The target was an IPT/TIG domain-containing protein from Kitasatospora.

Target sequence: MLDHNIPVIVSISPASGAAGSVVTLTGTGFAGATAVRFGAVNASSFTVVSDTQITATVPAGSGTVQVTVVAWWWGGTSNGVAFTYVVAAPVIGSVSPASGVAGSVVTLTGTGFAGATAVRFGGVNASSFTVVSATQITATVPAGSGTVQVT

Starting minibinder sequence: SLSRAERLERMRERLKNMSREELQELKDFFESQLKLLPDSPEDMRRFYEEVIEKLEDIIDVIDDDGSEEEKAEAVEKLVSFHDEFAEAAAQ

Modelled complex:
């Protein structure tokens, strides 16, 4: 039985993401929402787009939590839908020099490097690499390198 | 599990039992949400505008030392609007 006076969440998209990312909740009864919660933590912000759609900014958190919508006039909370926090993937912003032969040393500039365990050039591990900082890696180009991904 | 009538009665009781300060906080919250909306969607803007107006009417009854009957009438206008909006949104 549909009751349009109670918030019901049908889906969340995406169902995983980093803190600060934006999710869309689809459901019913959203017009009177006063909070969106990721576990016990309020969303950093939210906008009720319609009675059936909310956009929300994921707050700080970790693991898998239940996302709920609160409507003050029932004193009640919707059903939960799961959301899983993920760490943002490393991002390579630039490579210097932008080209090089096997054995040359390049500097990778970007974000998220502090936990890097491998540097690959087209699926081939770098001959060696050093994590200089969260924003810089130096790496030795292996044979047959191409577009790089850092983890 | 609550019927529609039971949920509307809970809404009435909640509004009747809210202090002036709590009603003002709720009104302020809805005003802040209204400011976040672009020019569309128009139905959410109307929802917030009507709820804000009706909350202000309840606050005005309190500020004018109105009777409990006058307050209950103002509360019922908000409850009825919410119910009408929820039913229309189901279309």
């Amino acid at each position: 039985m549909l009751d349009h006076n109670i918030p019901v969440i049908v889906s969340i998209s995406p169902a995983s993401g980093a803190a600060g990312s934006v999710v869309t909740l689809t459901g019913t009864g959203f017009a009177g929402a006063t909070a969106v919660r990721f576990g016990a933590v309020n969303a950093s912000s939210f906008t009720v787009v319609s009675d059936t759609q909310i956009t929300a900014t994921v707050p700080a958190g970790s693991g898998t939590v239940q996302v709920t919508v609160v409507a003050w006039w029932w004193g009640g909370t919707s059903n939960g839908v799961a959301f899983t926090y993920v760490v943002a993937a490393p991002v390579i912003g630039s490579v210097s020099p932008a080209s090089g032969v096997a054995g040359s040393v390049v500097t990778l500039t970007g974000t998220g490097f502090a936990g890097a365990t491998a540097v690959r050039f087209g699926g081939v591990n770098a001959s060696s690499f050093t994590v200089v900082s969260a924003t810089q890696i130096t790496a030795t180009v292996p044979a047959g390198s191409g577009t790089v991904q850092v983890t | 599990s609550l019927s529609r009538a039971e949920r509307l009665e809970r809404m009435r009781e909640r509004l009747k039992n809210m202090s002036r300060e709590e009603l003002q906080e709720l009104k302020d919250f809805f005003e802040s949400q209204l400011k976040l909306l672009p020019d569309s969607p128009e139905d959410m803007r109307r929802f917030y505008e009507e709820v804000i107006e009706k909350l202000e009417d309840i606050i005005d009854v309190i500020d004018d030392d109105g009777s409990e009957e006058e307050k209950a009438e103002a509360v019922e206008k908000l409850v009825s609007f919410h119910d009408e909006f929820a039913e229309a949104a189901a279309q």

All structures and changes in binding described here were predicted computationally, not measured.

## Candidate 1

R4K+Y48W+A90R was predicted to bind much more weakly than the starting design, the first baseline. Binder R4 had grazed target N5, Y48 had grazed target A31 and V48, and A90 had rested against target H4. No reliable pose emerged, leaving the cause unclear.

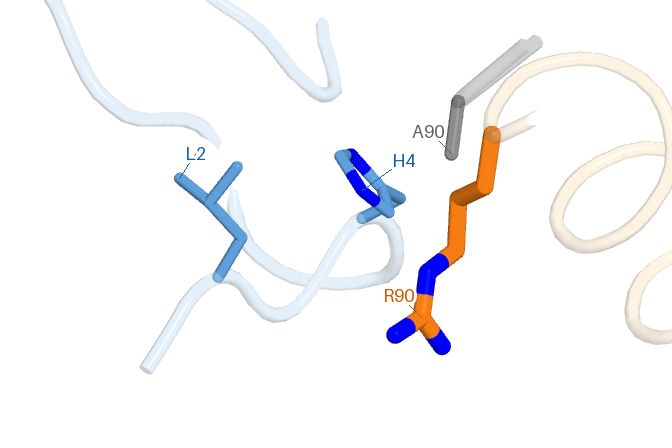
A90R, overlaid on the baseline pose near target L2 and H4, with the old side chain gray, the new one orange and target residues blue. In every panel, a dashed line is a polar contact in that particular model; the description keeps to bonds found in a majority of the models.

## Candidate 2

L8E+M11W+A90L was expected to reduce affinity. In helix 1, E8 lost the marginal contacts of leucine with target N5 and W74, while W11 reached target W74 as well as W73. Binder L90 still met target H4. The extra aromatic contact did not explain the decline.

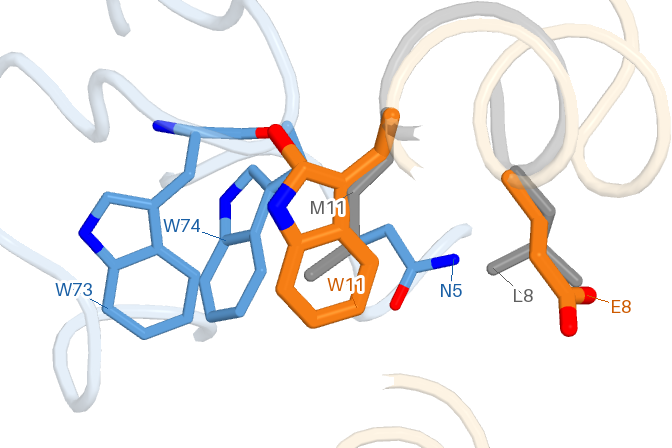
M11W and L8E with target N5, W73 and W74.

## Candidate 3

For R4H+M44Y, predicted binding was far weaker. Binder M44, in helix 3, had lain against target A31, V48 and S50. A rigid ring may fit there less well than a flexible chain, although the pose was uncertain and R4H may have contributed.

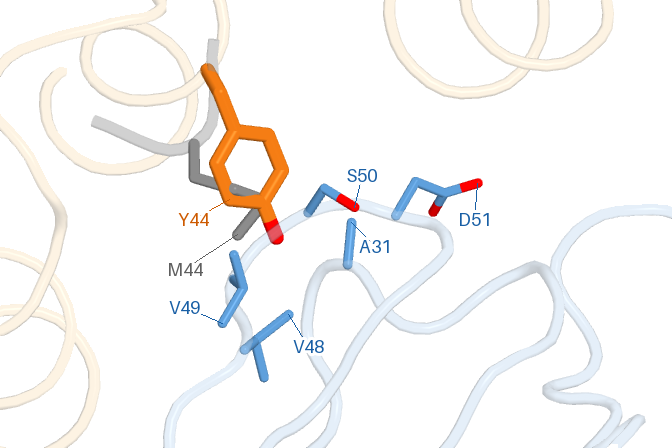
M44Y with target A31 and V48 through D51.

## Candidate 4

R7M+F29Y+A86I was expected to reduce affinity sharply. It removed the charge behind binder R7's salt bridge to target D3, added a hydroxyl to the ring facing target A33, T34 and F46, and enlarged the residue beside target H4. Without a dependable pose, these effects could not be separated.

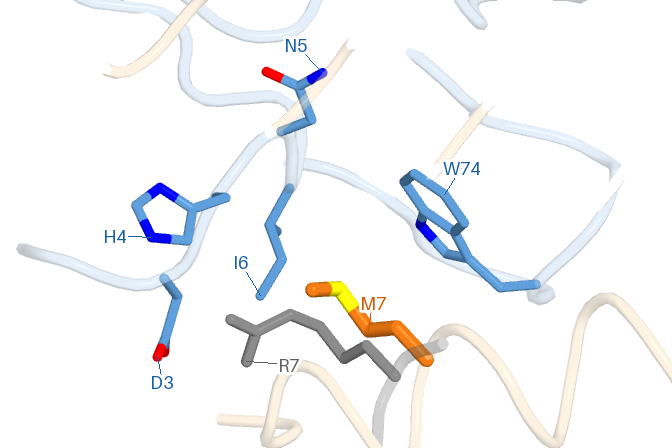
R7M with target D3 through I6 and W74.

## Candidate 5

A large loss of affinity was predicted for R14W+Q33L+A90G. Binder R14 had hydrogen-bonded to the backbone of target W72 and leaned on W73, an arrangement tryptophan might not reproduce. Binder Q33 had only skimmed the target's F46–V48 strand. The new contacts could not be assigned.

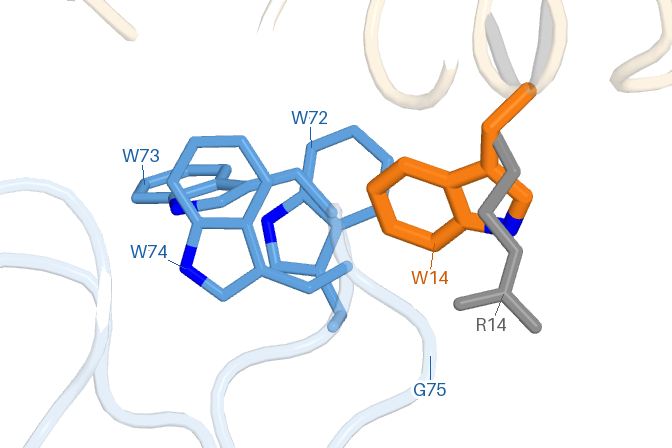
R14W, overlaid on the baseline pose near target W72 through G75.

## Candidate 6

R14I+F29S+Q33M was predicted to bind far more weakly. Isoleucine could not supply the side-chain hydrogen bond of binder R14, and serine lacked the ring that had met target T34 and F46. Either loss might have mattered, but the pose was unreliable.

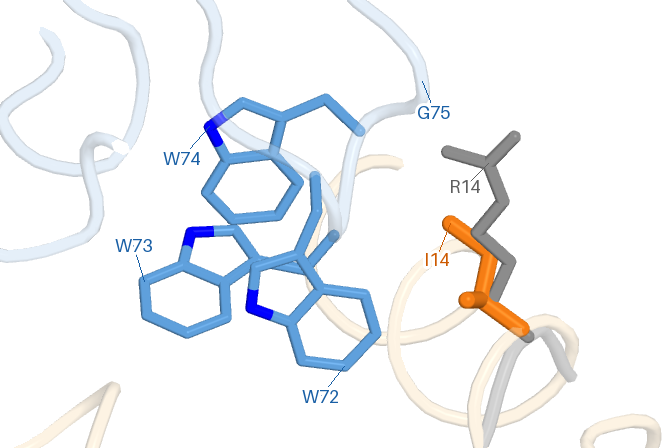
R14I, overlaid on the baseline pose near target W72 through G75.

## Candidate 7

F29H+F47V was expected to lower affinity. Binder F29 became more polar, and F47, which had covered target A31 and G32, became smaller. Reduced hydrophobic burial was a plausible cause, though no convincing pose was available to confirm it.

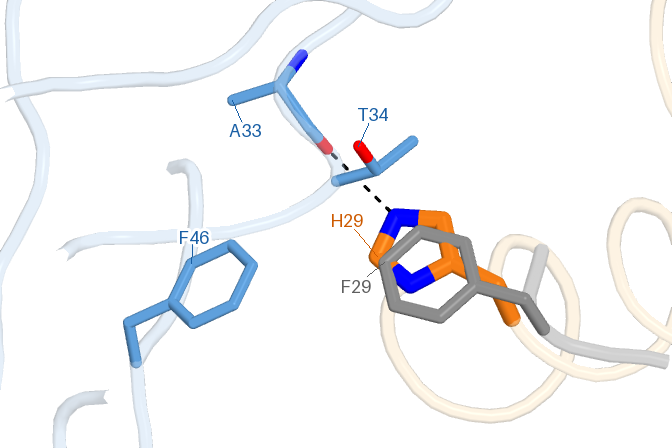
F29H with target A33, T34 and F46.

## Candidate 8

Weaker binding was predicted for R4L+Y48R, again with an uncertain pose. Both binder residues had made only glancing contacts, R4 with target N5 and Y48 with target A31 and V48, which offered little explanation.

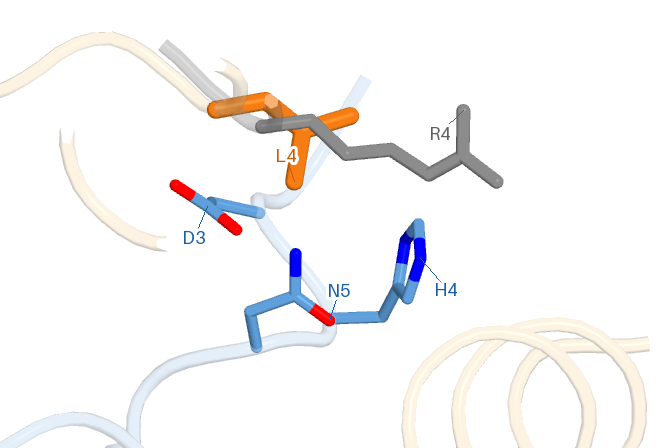
R4L with target D3, H4 and N5.

## Candidate 9

R4L+R7Y+F30Y was expected to reduce affinity. Binder L4 made no lasting contact, and Y7 lay against target N5, I6 and W74 without the salt bridge to D3. In helix 2, Y30 gained hydrogen bonds to target W73 and the G32 backbone. These apparently did not offset the costs of the combination.

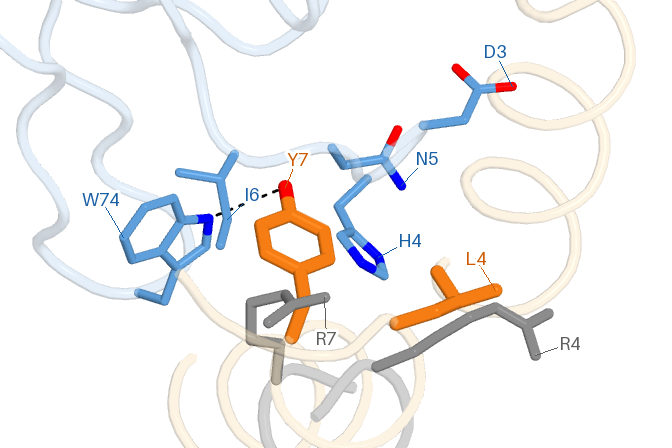
R7Y and R4L with target D3 through I6 and W74.

## Candidate 10

With L26F+F85I, the binder was predicted to bind more weakly. F26 added target T34 to its contact with W72, but I85, in helix 4, no longer reached target A31. Binder F47 also lost target G32, and A89 lost target D51, suggesting that looser packing outweighed the gains.

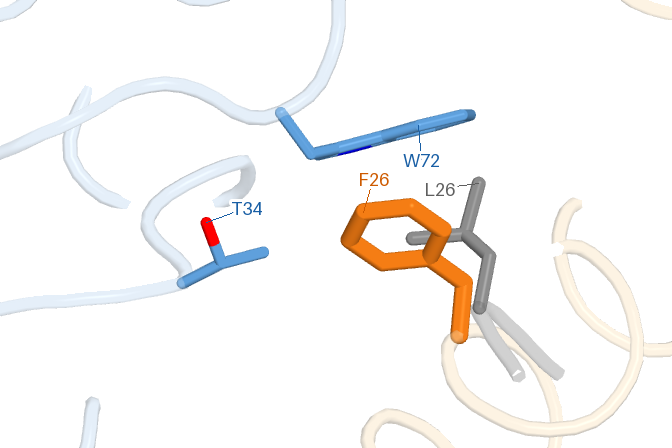
L26F with target T34 and W72.

## Candidate 11

L36V+M44Q+A86V was predicted to bind more tightly and became the baseline. Binder Q44 gave up target S50 but kept A31 and V48, and its amide hydrogen-bonded to the A31 backbone. A flexible chain with a polar tip may suit this exposed backbone. Binder V86 reached target N5 as well as H4, while V36 lost leucine's faint contacts with target F46 and T47. No mutation could be credited alone.

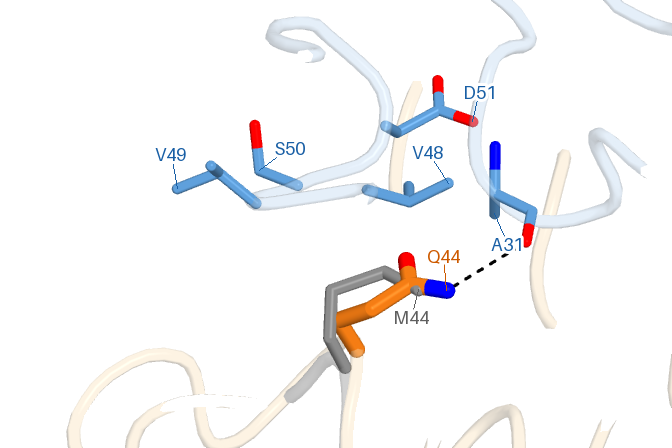
M44Q with target A31 and V48 through D51.

## Candidate 12

M11R+P41Y was expected to enhance affinity, and both mutations were carried forward. Binder position 11 shifted from target W72 and W73 to N5 and W74, where arginine's flat, charged tip could suit both an amide and an aromatic ring. In a binder loop, Y41 lay against target T47 and V49, whereas proline had only brushed V49. Binder H82 also gained a hydrogen bond to target W74.

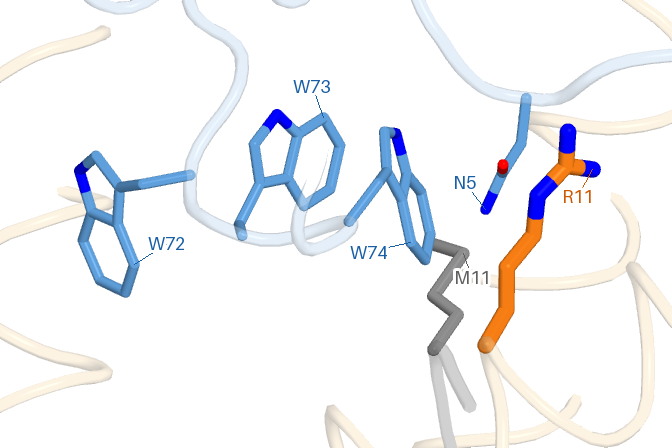
M11R with target N5 and W72 through W74.

## Candidate 13

Predicted binding weakened with R11K+E22S+A90V. Binder K11 kept target N5 but lost W74, the shorter S22 largely withdrew from target W72, and the hydrogen bond from binder H82 disappeared. V90 gained contact with target H4, but thinner coverage of the target's tryptophans probably mattered more.

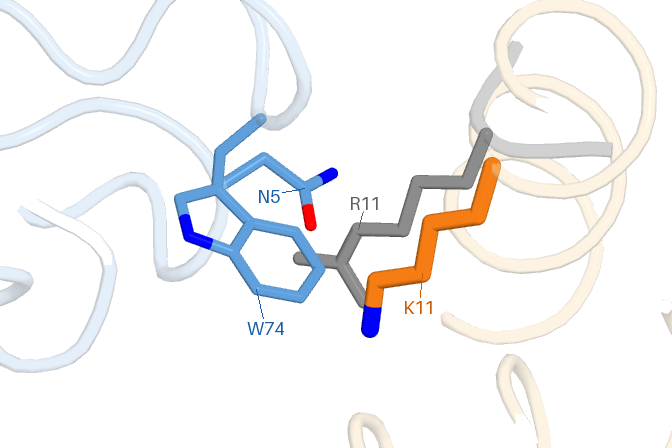
R11K with target N5 and W74.

## Candidate 14

F29Y+L37Y+Y41F was predicted to bind much more weakly, and its pose was unresolved. Binder L37 had grazed target T47 and V48, and Y41 had covered target T47 and V49. F29Y had also accompanied a large loss in candidate 4, suggesting, without isolating the effect, that a hydroxyl fitted poorly beside target T34 and F46.

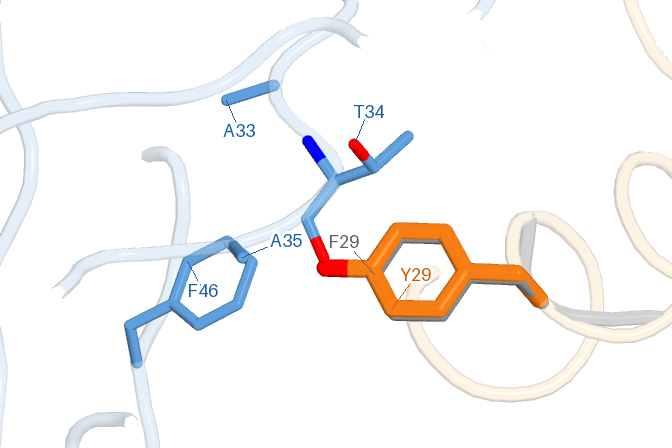
F29Y, overlaid on the baseline pose near target A33, T34, A35 and F46.

## Candidate 15

Tighter binding was predicted for R7M+R10M+F47Y, which became the baseline. Binder M7 moved from target D3 and H4 to N5 and W74, and M10 gained contact with W74, plausibly because methionine packs well against aromatic rings. Binder Y47 kept target A31 and G32 and traded contact with W73 for a hydrogen bond to W72. Binder R11 shifted from target W74 to W72 and W73.

R7M had also been part of candidate 4, so its value may have depended on context. By this stage, the baseline already lacked the salt bridge to target D3.

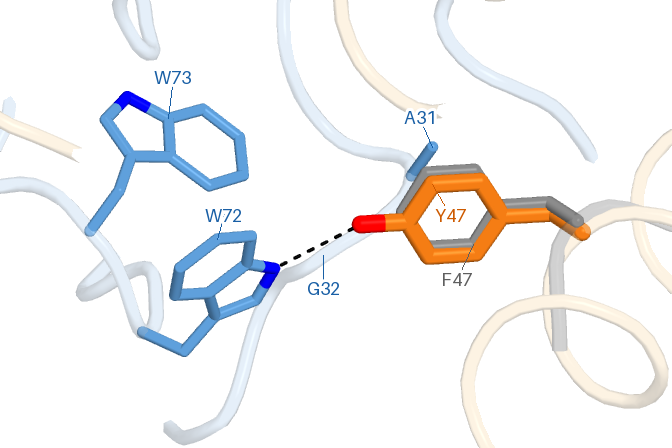
F47Y with target A31, G32, W72 and W73.

## Candidate 16

L37F+A90G was expected to reduce affinity. Binder F37 sat more firmly on target T47 and V48, but G90 nearly lost target H4, and F30 lost target T34. Glycine may also have destabilized the end of helix 4.

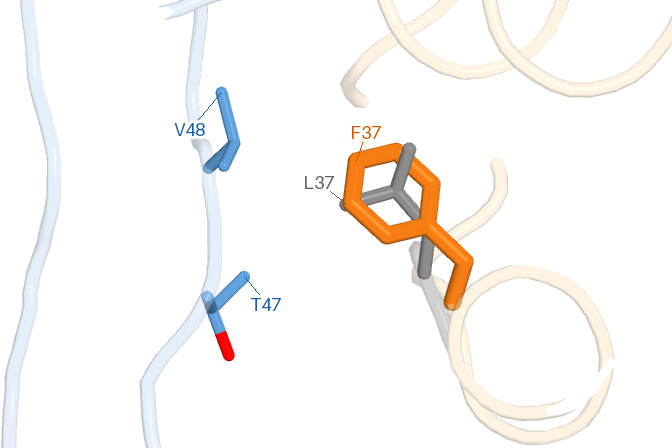
L37F with target T47 and V48.

## Final design

Candidate 15 was the best overall, with a confidently modelled interface and much tighter predicted binding than the start. It carried R7M+R10M+M11R+L36V+P41Y+M44Q+F47Y+A86V.

Final sequence: SLSRAEMLEMRRERLKNMSREELQELKDFFESQLKVLPDSYEDQRRYYEEVIEKLEDIIDVIDDDGSEEEKAEAVEKLVSFHDEFVEAAAQ

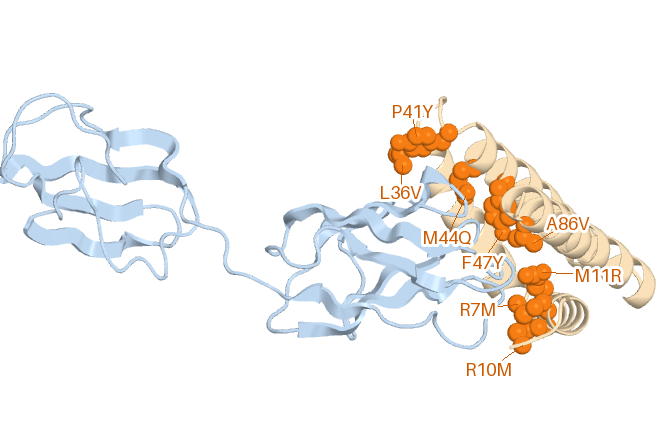
The final complex, with the target pale blue, the binder pale orange and side chains differing from the start as orange spheres.

The predictions favored surrounding the target's W72–W74 loop with hydrophobic side chains and well-placed hydrogen bonds. Binder M7 and M10 covered W74, while L15, L26, F30 and H82 met W72. Arginines at binder positions 11 and 14 lay against W72 and W73 and hydrogen-bonded to target N5 and the W72 backbone, respectively.

Around target A31 and G32, they favored aromatic residues at binder positions 47 and 85 and glutamine at 44, with Y47 also bonding to target W72. Binder F29 and Y41 supplied rings against the target's strands, Q33 bonded to the target F46 backbone, and small hydrophobic residues at 86 and 90 met target H4.

The predictions disfavored combinations that replaced binder F29, R14 or A90, shortened F47 or F85, or put tyrosine at 44. Because mutations were always tested together, these preferences remained inferences, and added bulk or hydrogen bonds did not guarantee tighter predicted binding.